# Side-chain requirements of a minibinder against a thioredoxin family protein

The target is a thioredoxin family protein from *Pseudomonas qingdaonensis*.

Target sequence: VSAWQTVNTPAALDGLLAEARAAGQPLLLDWYADWCISCKVIKHDVLGDPAVQAQLQGYRLVRFDITESNAEQRALLDRYQLFGPPGFLVFAANGSEKTDSRVIGEVKAGEFAEHLARIRSEVGL

Starting minibinder sequence: SEEEDEFLFRVIVESIESLIRRIIKILEEKGPDADPDQLRFLIRILIENIIELIQHLIRVANQ

Co-folded model of the target and the binder:
Amino acid sequence: VSAWQTVNTPAALDGLLAEARAAGQPLLLDWYADWCISCKVIKHDVLGDPAVQAQLQGYRLVRFDITESNAEQRALLDRYQLFGPPGFLVFAANGSEKTDSRVIGEVKAGEFAEHLARIRSEVGL
Amino acid sequence: SEEEDEFLFRVIVESIESLIRRIIKILEEKGPDADPDQLRFLIRILIENIIELIQHLIRVANQ
């Protein structure tokens, strides 16, 4: 499985976004919590799928862990206009988020692989 | 399938356990200083997950 870098503070996330932008590397952000049933199903059934793994190549893979659900994490959800996990946010190589490419909620492996394939050129892959 | 039902059962139970452990940890570490909004949020999710467990068990029993 591809290596995901997990953070749990807004400052750490902003740092990783800045690093990816500086490197010209697109970034896939996974909103996650230990208490999120759908997140665990996605991790087991979707992220391990070979077609999905092929499409993940080239992305900086970042997981934001909101298990604590503390005030700054809840504020970060508000900043991104999110209600909670699960969710995948896509940032292009230039650092801008492709908000029309978000995958919110449950998704099947085939659907996710096709989605990532459709947007590869748009994000710089 | 029975394999998918067993997997989902395990995931739901693990998610409930994680929430309980997190709430306990907050109360032990913060006591009277615990953030009530944080606790209310986590407790709501816990209730939702317990409901999901019961619904799952009903689905399996009706197969």

All structures and binding changes described here are computed predictions, not measurements.

## Contacts around target Trp35, Ile37 and Lys40

Upon the binder edit Ile12→Phe, the complex is predicted to form far less readily than with the starting design. Ile12, in the binder's first helix, rests against target Ile37. The phenylalanine variant cannot be placed reliably on the target, so its contacts are unknown, but the ring may be too bulky for this site. The starting design remains the current lead.

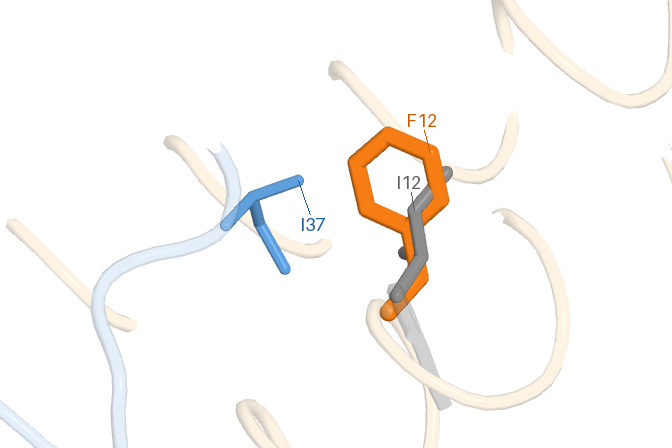
Ile12→Phe beside target Ile37, with the old side chain in gray, the new one in orange and the target residue in blue. Only one of the repeated predictions is pictured each time, with dashes for its possible hydrogen bonds; only those that persist from model to model count as bonds in the text.

For Phe41→His, in the second helix, the model reports improved binding. Phenylalanine lies against target Trp35 and Ser69. Histidine keeps the tryptophan contact and forms a hydrogen bond to Ser69, which binder Leu42 now also meets. A ring with polar nitrogens plausibly suits this boundary between an aromatic side chain and a polar loop. The variant becomes the current lead.

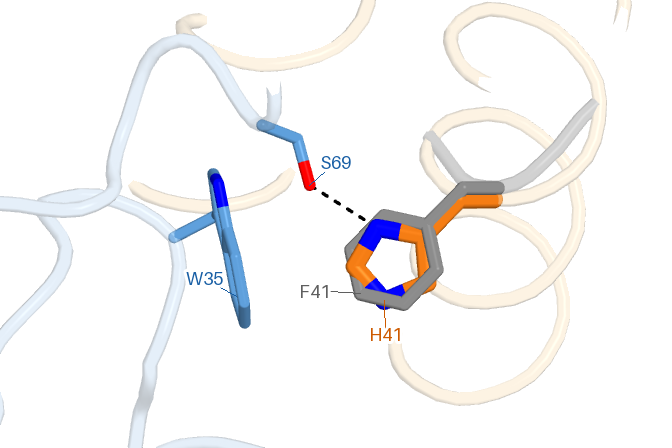
Phe41→His with target Trp35 and Ser69.

The Glu52→Ser variant is expected to bind far less tightly than the current lead. Glu52, in the second helix, leans on target Ile37, which serine scarcely reaches. The methylene groups of glutamate probably help cover this hydrophobic residue, and a new contact between binder Leu42 and target Trp35 does not compensate. Glu52 is retained.

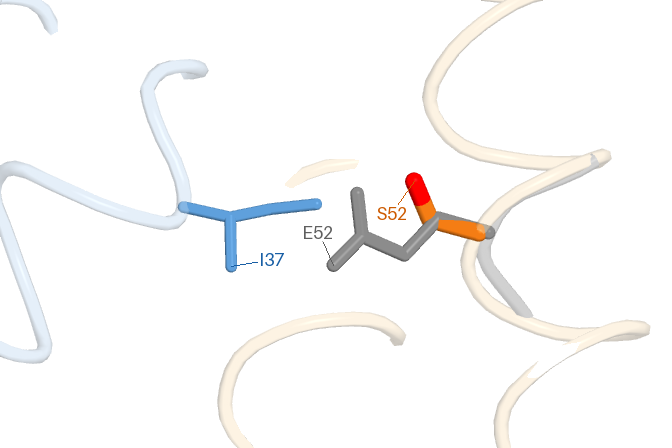
Glu52→Ser with target Ile37.

Per the model, binding after Glu14→Asp moves neither up nor down appreciably. Either acid at this first-helix position only grazes target Lys40, so shortening the side chain seems to cost little. Binder Ser15 gains a hydrogen bond to Lys40 without evident benefit, and the edit is not carried forward.

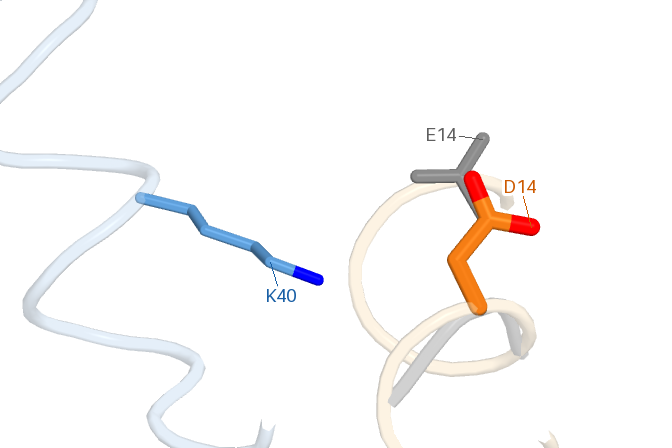
Glu14→Asp with target Lys40.

## The target surface from Thr67 to Arg74 and the interface margins

Upon Arg22→Glu, the complex is predicted to form more readily. Arg22, in the first helix, makes a salt bridge with target Glu68. Glutamate instead lies against both Thr67 and Glu68, bringing two negative charges close together. Elsewhere, binder Ser18 meets target Asp34 and binder Leu42 meets target Trp35, while binder His41 loses its Trp35 contact and its hydrogen bond to Ser69. Charge alone would argue against this edit, so the gain may come from a small resettling of the binder. The current lead now carries Arg22→Glu/Phe41→His.

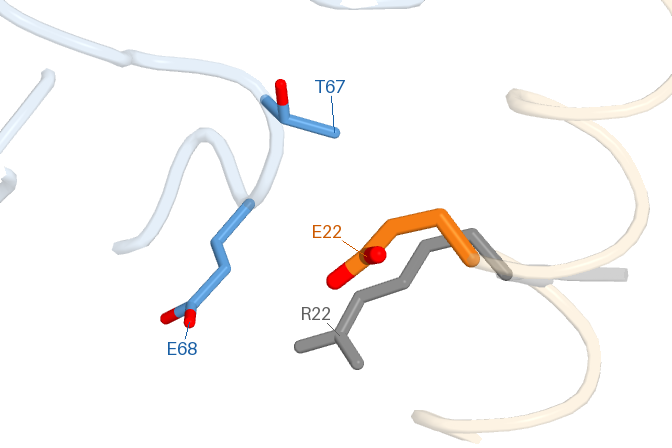
Arg22→Glu with target Thr67 and Glu68.

The model's output for Glu14→Gln/Glu22→Asp is impaired binding. Position 14 stays at the fringe of target Lys40, whereas the shorter Asp22 leaves target Glu68 and only brushes Thr67. The binder's Ser18 and Leu42 lose their contacts with target Asp34 and Trp35, although its His41 recovers the bond to Ser69. Lost reach at position 22 is a likely cause, but neither edit is tested alone. Both are discarded.

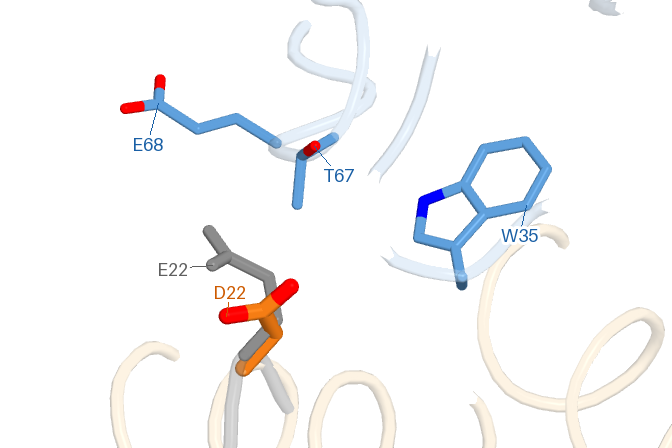
Glu22→Asp with target Trp35, Thr67 and Glu68.

The Asp37→Glu variant is computed to bind about as tightly as the current lead. Binder Asp37, in the second helix, hardly reaches target Arg74, and the longer glutamate settles against it. The closer contact brings no evident advantage, so Asp37 stays.

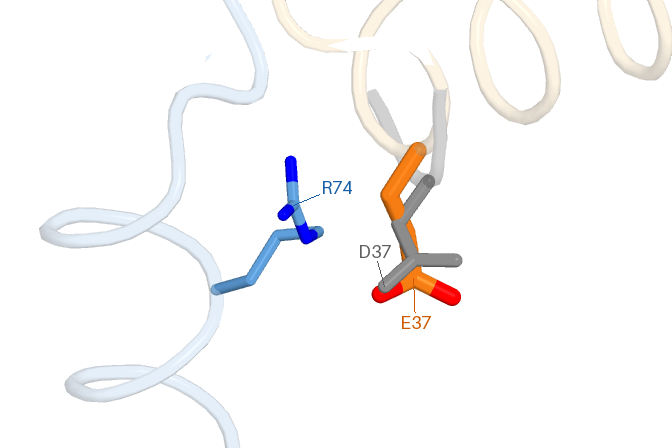
Asp37→Glu with target Arg74.

According to the model, Asp35→Gln moves binding downward. Asp35, in the loop between the binder's helices, forms a salt bridge with target Arg74. Neutral glutamine cannot preserve that pairing and makes only glancing contact with target Ala71 and Arg74. The charge pair therefore appears useful, and Asp35 is kept.

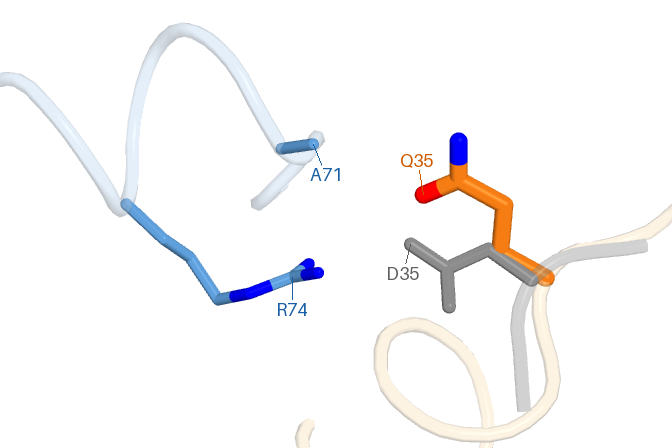
Asp35→Gln with target Ala71 and Arg74.

Upon Arg10→Glu, the modelled complex forms about as readily as before. Neither side chain at this first-helix position has a persistent partner on the target, which probably explains why reversing the charge matters so little. The current lead is unchanged.

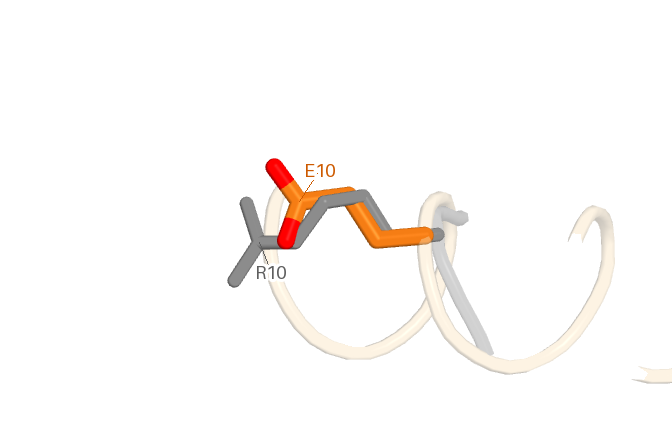
Arg10→Glu, with no target residue near enough to be drawn.

For Gln38→Asp, the model reports severely impaired binding. Gln38, in the second helix, hydrogen-bonds to the backbone of target Glu68 and fits against Ser69 and Asn70. Aspartate trades these contacts for a salt bridge with target Arg74. Binder Leu42 also leaves target Trp35, and the charge of binder Glu22 no longer sits close to Glu68. Aspartate is shorter than glutamine and lacks its amide donor, so the new charge pair seems a poor substitute for a close fit to the loop. The edit is rejected.

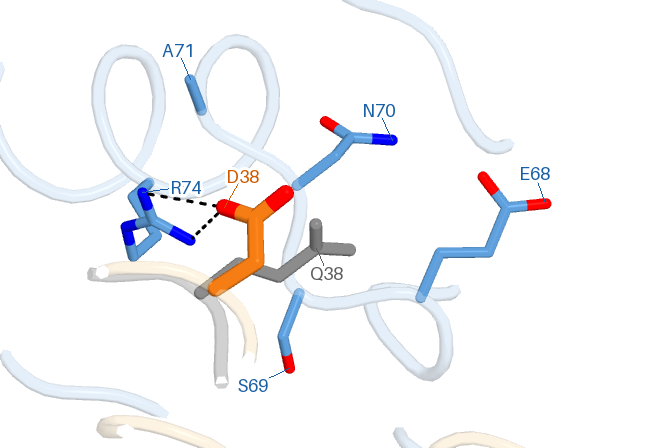
Gln38→Asp with target Glu68, Ser69, Asn70, Ala71 and Arg74.

The Glu14→Asp/Glu22→Lys variant is predicted to bind less tightly than the current lead. Lysine restores a salt bridge to target Glu68 but gives up Thr67, and binder Ser18 leaves target Asp34. Asp14 remains marginal to target Lys40. Binder Ser15 bonds to that lysine and binder His41 regains target Trp35 and Ser69, yet these additions are not enough. Because Glu14→Asp alone is neutral in an earlier lead, Lys22 is the likelier cause, and neither edit is kept.

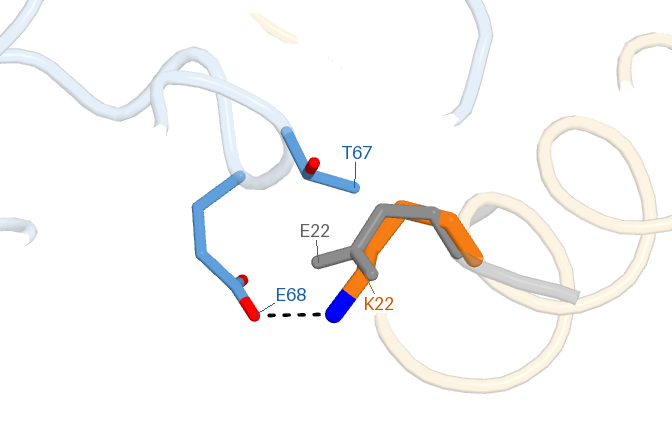
Glu22→Lys with target Thr67 and Glu68.

## The hydrophobic face and its surroundings

Per the model, binding after Leu8→Trp moves sharply downward. Leu8, in the first helix, only skims target Ile37 and Val41, whereas tryptophan presses against both. These added contacts do not explain the loss, though the large indole may strain the fit of the helix. The edit is dropped.

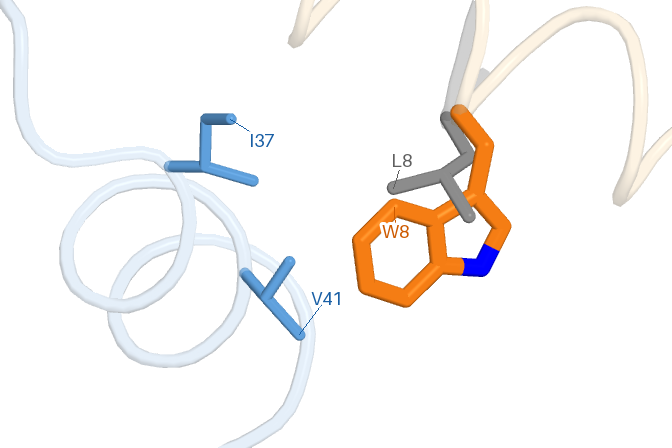
Leu8→Trp with target Ile37 and Val41.

Upon Arg10→Glu/Asp37→Glu, the complex is expected to form about as readily as with the current lead. Binder Glu10 still has no lasting target contact, while binder Glu37 lies against target Arg74 and this time forms a salt bridge with it. The edits are as neutral together as apart, perhaps because binder Asp35 already pairs with that arginine. Neither is adopted.

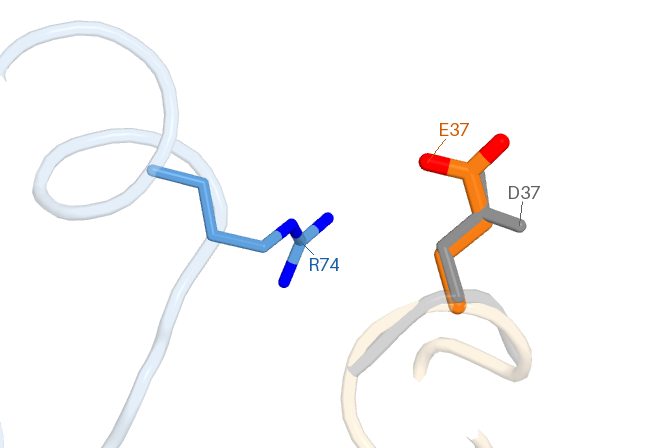
Asp37→Glu in the paired variant, with target Arg74.

The model's output for Leu19→Glu/Leu42→Met is greatly impaired binding. The two leucines, one from each helix, touch target Trp35, and Leu42 also meets Ser69. Glu19 keeps the contact but places a charged group near the indole, while Met42 only brushes target Trp35, Thr67, Glu68 and Ser69. Hydrogen bonds from binder Ser15 and His41 to target Lys40 and Ser69, respectively, do not make up the difference. Poorer nonpolar cover of Trp35 is a plausible cause, although the effects of the two edits cannot be separated. Both leucines stay.

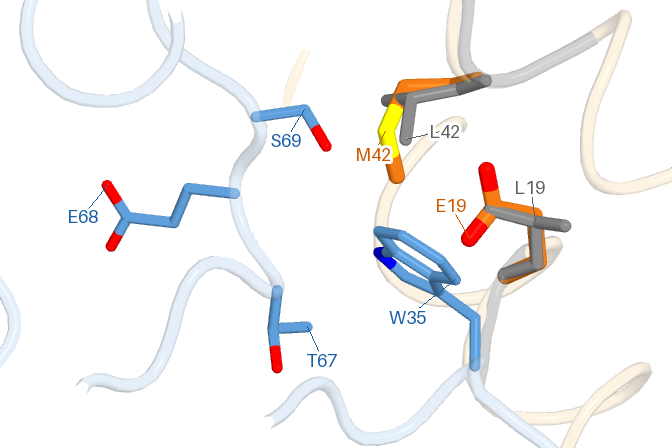
Leu19→Glu/Leu42→Met with target Trp35, Thr67, Glu68 and Ser69.

The Leu8→Met/Ile24→Arg variant is computed to bind more tightly than the current lead. Methionine makes a firm contact with target Val41, which leucine only approached, and its flexible, unbranched chain may fit where tryptophan does not. Position 24, also in the first helix, has no stable target contact before or after. The close approach of like charges between binder Glu22 and target Glu68 also disappears. Met8 offers the more direct explanation, but an indirect effect of Arg24 cannot be excluded. Both edits enter the current lead.

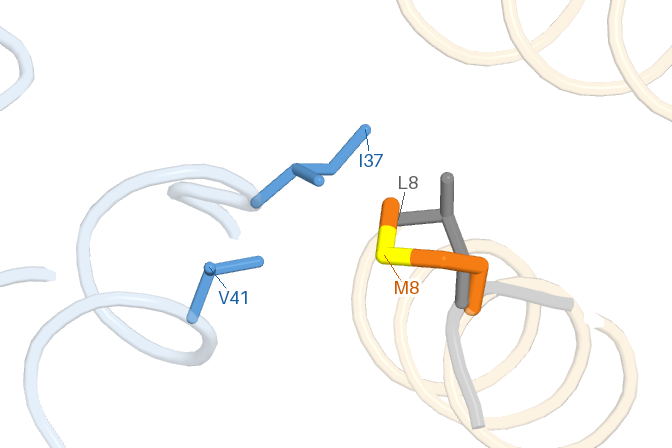
Leu8→Met with target Ile37 and Val41.

In the model, Leu19→Tyr moves binding steeply downward. Binder Leu19 sits against target Trp35, and with tyrosine no dependable arrangement of the complex emerges. The larger, rigid side chain may not fit beside the indole, though there are no contacts to confirm this. Leu19 is retained.

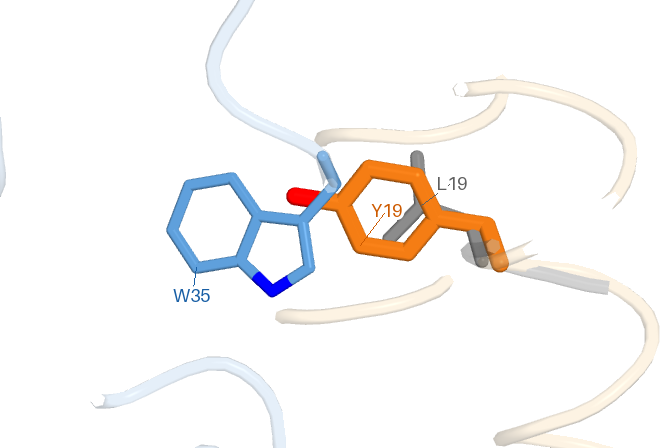
Leu19→Tyr laid onto the earlier design's pose, with target Trp35.

Upon Ile45→Tyr, the complex is predicted to form about as readily as before. Both residues at this second-helix position lie against target Trp35. In the variant, binder Ser18 also meets Trp35, and binder His41 reaches target Arg74. This side of the tryptophan apparently has more room for a ring than position 19 does, but the edit offers no clear gain and is not kept.

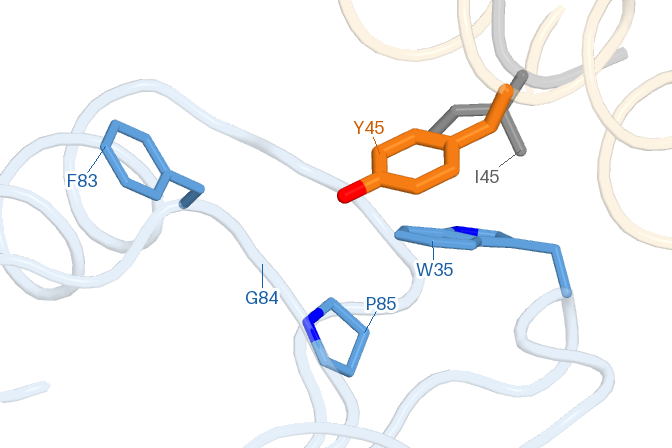
Ile45→Tyr with target Trp35, Phe83, Gly84 and Pro85.

## The interface as a whole

The best design carries Leu8→Met/Arg22→Glu/Ile24→Arg/Phe41→His. It is predicted to bind far better than the starting design, through a confidently modelled interface in which binder His41 again touches target Trp35 and hydrogen-bonds to Ser69.

Final sequence: SEEEDEFMFRVIVESIESLIREIRKILEEKGPDADPDQLRHLIRILIENIIELIQHLIRVANQ

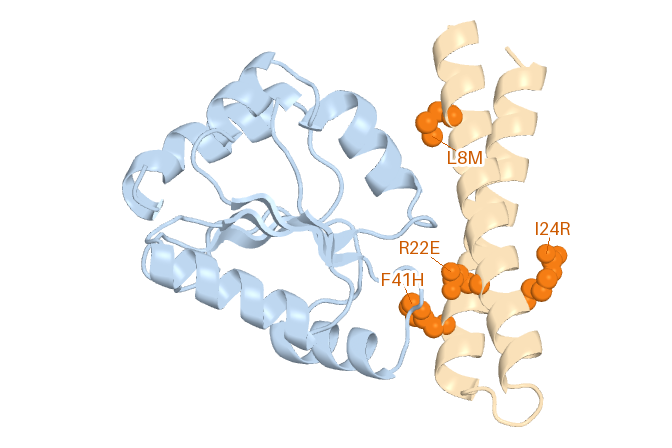
The final complex, with the target in pale blue, the binder in pale orange and the side chains that differ from the start as orange spheres.

The predictions favor a binder that covers target Trp35, Ile37 and Val41 with closely sized, largely nonpolar side chains. Binder Ser15, Leu19, His41 and Ile45 surround Trp35, and Asn49 bonds to its backbone. Binder Val11, Ile12, Asn49 and the long Glu52 cover Ile37, while Phe7 and the flexible Met8 meet Val41. Of these, positions 7, 11, 15 and 49 are never varied, so their preferences remain untested.

Along the target's polar stretch from Thr67 to Arg74, the predictions favor glutamate at binder position 22, an acid at 35, glutamine at 38 for its backbone hydrogen bond, and histidine over phenylalanine at 41. They are indifferent to the single edits tried at positions 10, 14, 37 and 45. They disfavor bulky aromatic residues at 8, 12 and 19, shorter side chains at 38 and 52, and probably a charge at 19. An added salt bridge does not by itself improve predicted binding, and is best avoided where it displaces a close fit to the target.